Student: The target is a bacterial Roadblock/LAMTOR2 domain-containing protein: MAKLDQLIREIQTELGADFLYMEVVGSDGLSIAGANLTSLDVAAVAARLTMVVKLAGKVADKLNLGEVEENLITVDKGYSLMHELGDGSYFVVLGLARDAALGVARMLMKDYSEQLWDAIPR

The starting antibody Fv is: VH: QVQLVQSGAEMKKPGSSVKVSCKASGGTFSSYIIDWVRQAPGQGLEWMGGIYTVFGITKYAEKFQGRLTITADRATNTAYMELSSLRFEDTAIYYCARVRLSGRRGDRLEYWGQGTLVTVSS VL: DIVMTQSPLSLPVTPGEPASISCRSNQSEDDLFLSLYLNWYLQRPGQSPQVLIYFADYRAPGVPDRFSGSGSGTDFTLKISRVEAEDVGVYYCMQEFQIPHTFGPGTKVDIK

Tutor: All structures and binding outcomes here are computed predictions, with no measurements behind them.

Student: Numbering each chain sequentially, with H: for heavy, L: for light and no prefix for the target, what does I to F at position H:33 do?

Tutor: It is predicted to be harmless but no improvement, so the starting design remains the current lead. In CDR-H1, H:I33 only grazes D28, and the larger ring finds no lasting partner. Elsewhere, H:R100 gains a salt bridge to D87, without evident benefit.

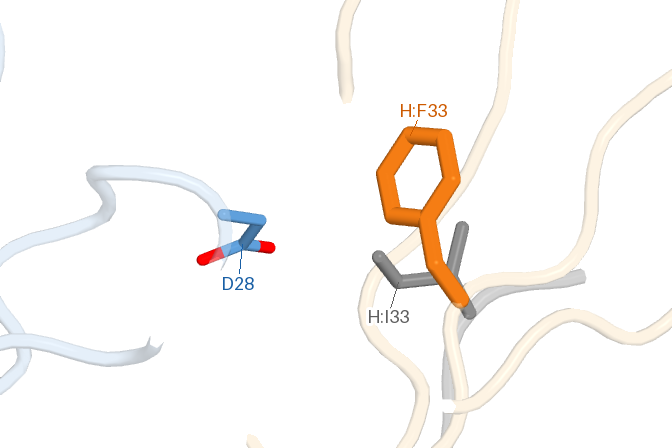
I to F at position H:33 beside D28, with the old side chain gray, the new one orange and target residues blue. Here and below, any dashes link polar atoms that lie close in one sampled model; the text goes by what most predictions agree on, which may be fewer bonds.

Student: What about D to F at position L:30, in CDR-L1?

Tutor: The predicted effect is negative. A salt bridge with R48 becomes ring packing against that arginine, and L:F55 loses its packing against K54. Charge pairing probably suits this spot better than a hydrophobic contact.

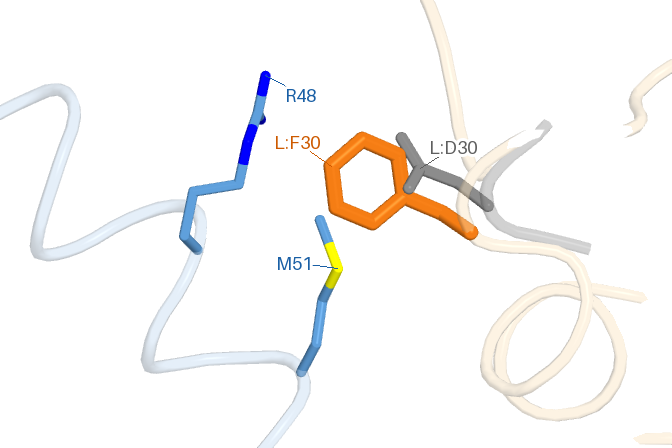
D to F at position L:30, with target R48 and M51.

Student: And R to Y at position H:100, in CDR-H3?

Tutor: The prediction is neutral, so arginine stays. It has no stable target contact, whereas tyrosine hydrogen-bonds to D87 and S89 and rests against S89. Meanwhile H:F55 leaves M1. New contacts need not add up to a gain.

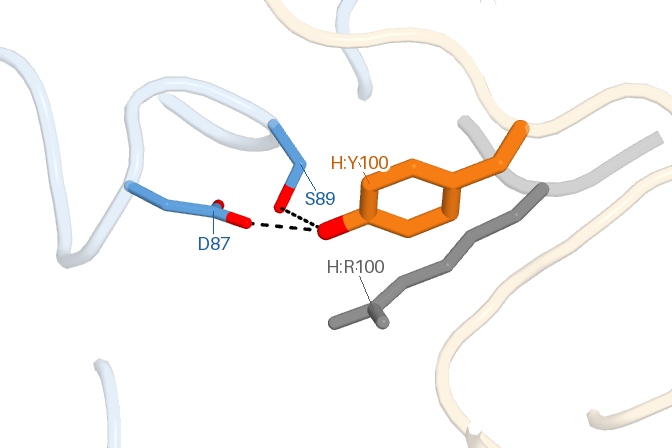
R to Y at position H:100, with target D87 and S89.

Student: How does Y to R at position H:52 fare?

Tutor: Its predicted effect is strongly positive, and this candidate becomes the current lead. Arginine at this CDR-H2 site preserves tyrosine's packing against L30 and hydrogen bond to Y90, while adding a salt bridge to D28, the likely source of the gain. In CDR-H3, the H:G103 backbone now bonds to S27 and K54, and H:L101 meets S89, though H:R104 stops packing against E67.

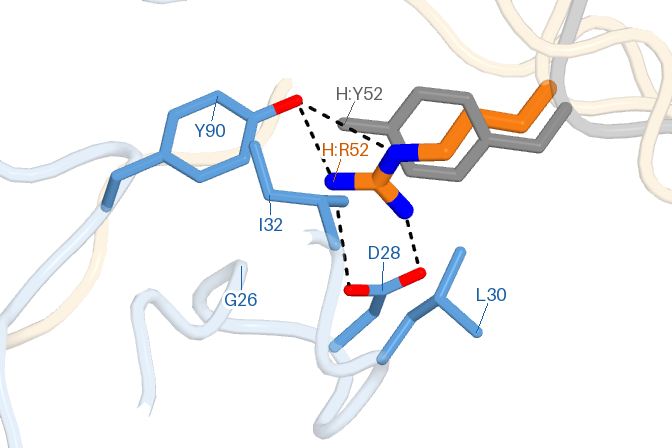
Y to R at position H:52, with target D28, L30 and Y90.

Student: Suppose I to H at position H:33 comes with V to I at position H:54?

Tutor: Together they are predicted to be harmful, and neither is kept. In the current lead, H:I33 lies against D28, while histidine merely brushes Y90. In CDR-H2, H:V54 touches P121 and R122, but isoleucine retains only P121. Either loss could be responsible.

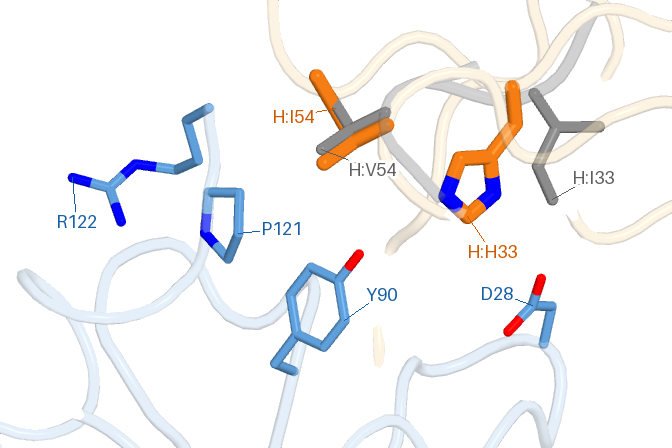
I to H at position H:33 and V to I at position H:54, with target D28, Y90, P121 and R122.

Student: What about S to N at position H:31 with L to V at position L:36?

Tutor: This candidate has a negative predicted effect. In CDR-H1, serine bonds to the P121 backbone and touches R122; asparagine bonds to Y90 instead. In CDR-L1, valine keeps leucine's contacts with K54 and L55 and adds K58. Elsewhere, H:L101 leaves S89 and H:G103 loses a backbone bond with G88. Those losses may matter, but neither mutation can be singled out.

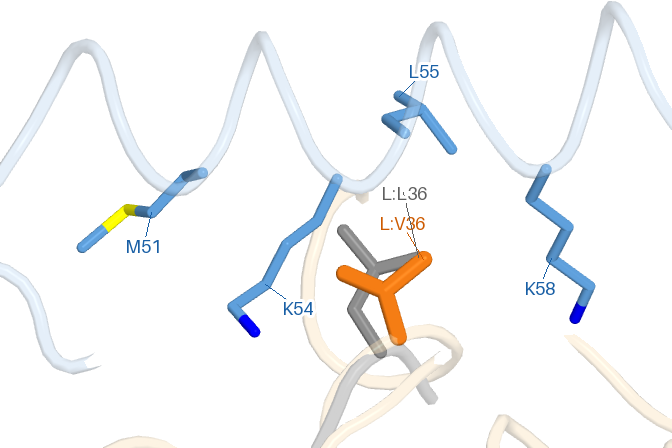
L to V at position L:36, with target K54, L55 and K58.

Student: And S to W at position H:31 with D to E at position L:57?

Tutor: The pair is predicted to be harmful. Tryptophan keeps serine's contacts and adds packing against W117 and P121. In CDR-L2, glutamate preserves the salt bridges to K58 and K62 and also leans on K58. Apart from H:I33 slipping off D28, the contacts offer little explanation.

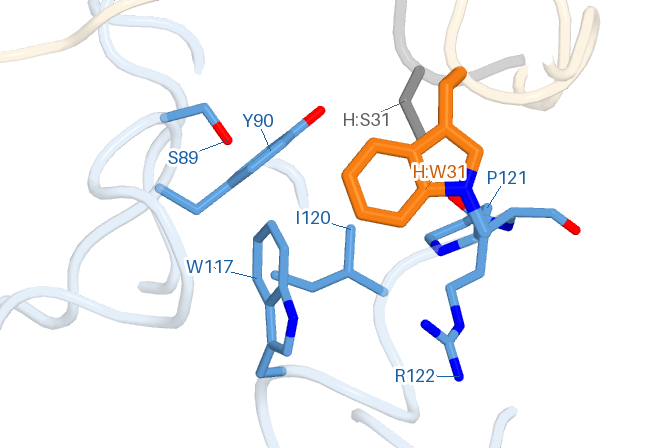
S to W at position H:31, with target W117, P121 and R122.

Student: What does S to D at position H:102 do?

Tutor: Little change is predicted, and the current lead stands. This CDR-H3 serine skims S27, D87 and G88, while aspartate forms a backbone hydrogen bond to S27. H:R104 and H:R105 gain links to V68 and D61, respectively, but H:S31 loses its bond to P121, and H:G103 its bonds to S27 and K54. The exchanges may cancel.

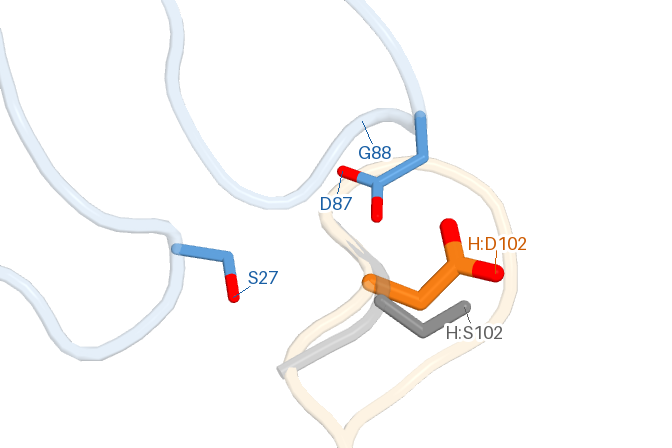
S to D at position H:102, with target S27, D87 and G88.

Student: How about D to S at position H:107 plus F to Y at position L:97?

Tutor: Their combined predicted effect is negative. In CDR-H3, H:D107 hydrogen-bonds to S27 and forms a salt bridge with K54; the shorter serine hardly reaches either. The CDR-L3 tyrosine keeps phenylalanine's contact with M51 and adds a hydrogen bond to R48. Losing aspartate's interactions is a plausible cause, though this candidate cannot isolate it.

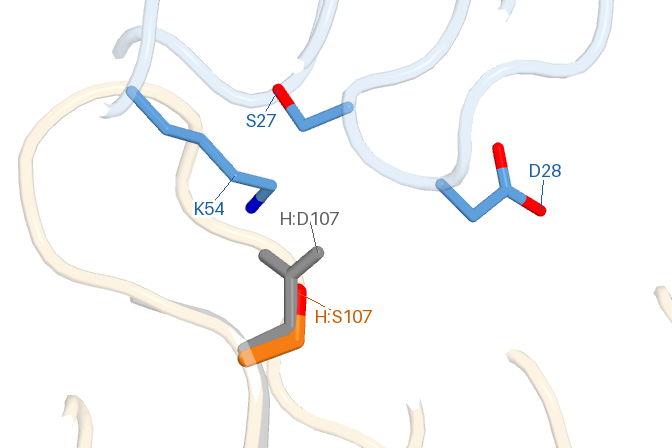
D to S at position H:107, with target S27, D28 and K54.

Student: What happens with L to W at position L:36?

Tutor: It is predicted to be very harmful. Leucine sits against K54 and L55, whereas tryptophan meets M51 and L55. H:G103 loses its bonds to S27 and K54, and H:R105 switches its salt bridge from E67 to D61. The bulky ring seems to disturb the arrangement around K54, which both antibody chains contact.

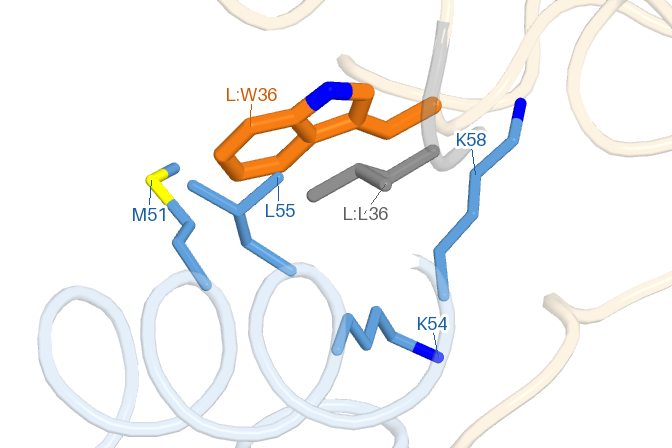
L to W at position L:36, with target M51, K54 and L55.

Student: And D to N at position H:107?

Tutor: That mutation is predicted to be harmless, though it is not carried forward. Asparagine hydrogen-bonds to K54 and the S27 backbone, suggesting that a similarly sized polar group can stand in for the charge. CDR-H1 contacts also shuffle, with H:Y32 replacing H:S30 and H:S31 against R122.

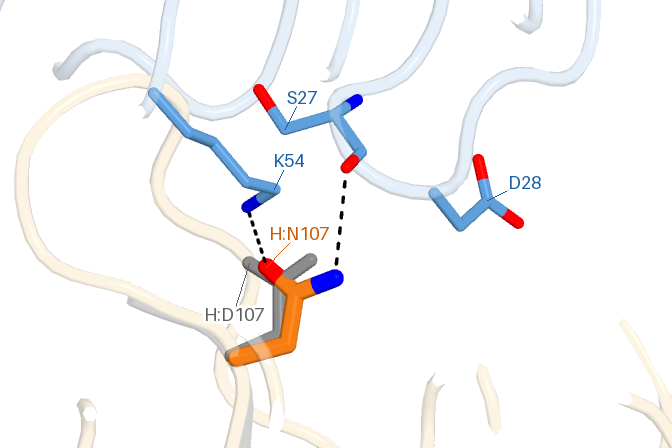
D to N at position H:107, with target S27, D28 and K54.

Student: What about G to L at position H:103 with R to Y at position H:108?

Tutor: The predicted effect is positive, and both CDR-H3 mutations enter the current lead. Glycine offers only backbone bonds, to S27, K54 and G88. Leucine keeps the G88 bond and nestles among S27, V53, K54, E84, G88 and F91, while the H:S102 backbone picks up S27. Neither residue at H:108 holds a target contact. Filling this partly hydrophobic pocket is the likelier explanation, but neither mutation appears alone.

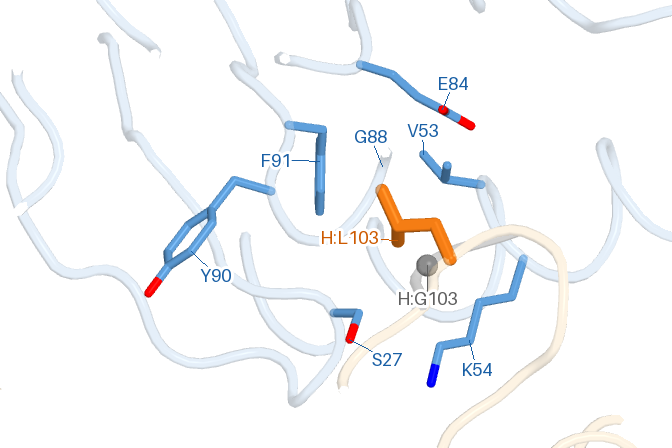
G to L at position H:103, with target S27, V53, K54, E84, G88 and F91.

Student: What does R to Y at position H:52 do in this setting?

Tutor: The reversal is predicted to be harmful, so arginine stays. Tyrosine touches L30 and D28 and hydrogen-bonds to D28, but gives up the salt bridge and the Y90 bond. H:I33 also leaves D28. Although H:K59 now pairs with D28, that apparently does not compensate.

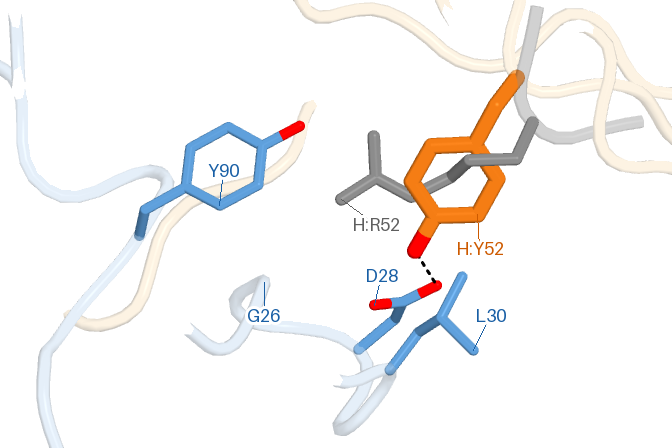
R to Y at position H:52, with target D28, L30 and Y90.

Student: And S to D at position H:31?

Tutor: This is predicted to be helpful and joins the current lead. Serine's contact with R122 gives way to packing and a hydrogen bond with Y90, while L:Y37 leaves K54. A carboxylate is a good acceptor for a tyrosine hydroxyl, which may explain the gain. Asparagine also reaches Y90, but its poorer candidate carries another mutation and a different background, so they are not directly comparable.

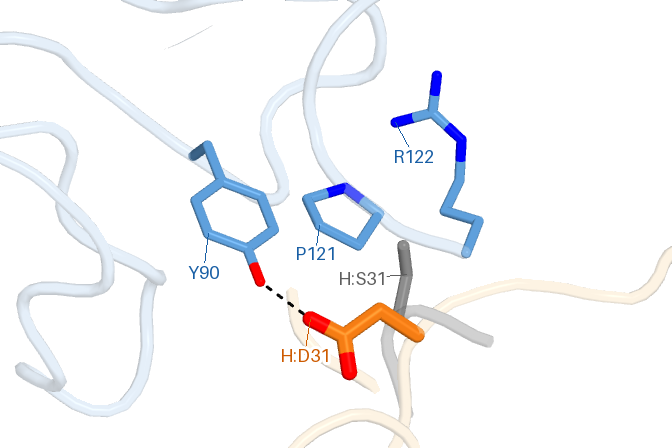
S to D at position H:31, with target Y90, P121 and R122.

Student: Which candidate is best overall?

Tutor: The one carrying H:D31, H:R52, H:L103 and H:Y108. It is predicted to be far better than the start, with a confidently modelled interface: VH: QVQLVQSGAEMKKPGSSVKVSCKASGGTFSDYIIDWVRQAPGQGLEWMGGIRTVFGITKYAEKFQGRLTITADRATNTAYMELSSLRFEDTAIYYCARVRLSLRRGDYLEYWGQGTLVTVSS VL: DIVMTQSPLSLPVTPGEPASISCRSNQSEDDLFLSLYLNWYLQRPGQSPQVLIYFADYRAPGVPDRFSGSGSGTDFTLKISRVEAEDVGVYYCMQEFQIPHTFGPGTKVDIK

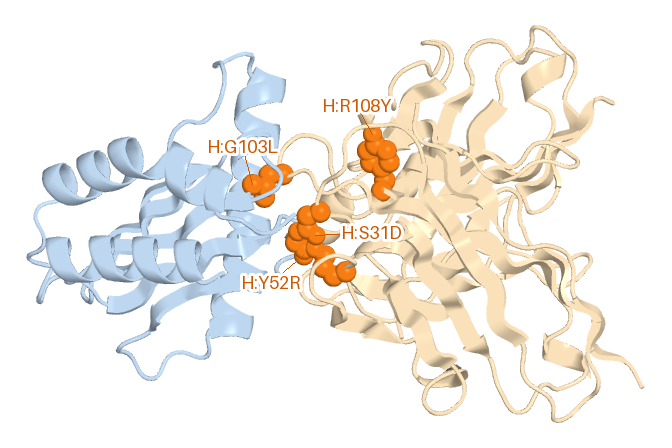
The final complex, with the target pale blue, the binder pale orange and side chains differing from the start as orange spheres.

Student: What does this target want from a binder?

Tutor: The predictions most clearly favor arginine at H:52, engaging D28, L30 and Y90, and aspartate at H:31, also facing Y90. They favor leucine at H:103 near V53 and F91, at least alongside H:Y108, and accept aspartate or asparagine at H:107 to reach S27 and K54.

Around these, the modelled interface rests on hydrophobic side chains: H:V54 and H:F55 against P121, L:F33 and L:F97 against M51, and L:L36 against K54 and L55. Complementary charges join H:R104 to E67 and E84, and L:D57 to K58 and K62.

The predictions argue against tryptophan at L:36, phenylalanine in place of the acid at L:30, and returning to tyrosine at H:52. They also discourage judging a mutation by its new contacts alone, since neighboring loops can lose theirs.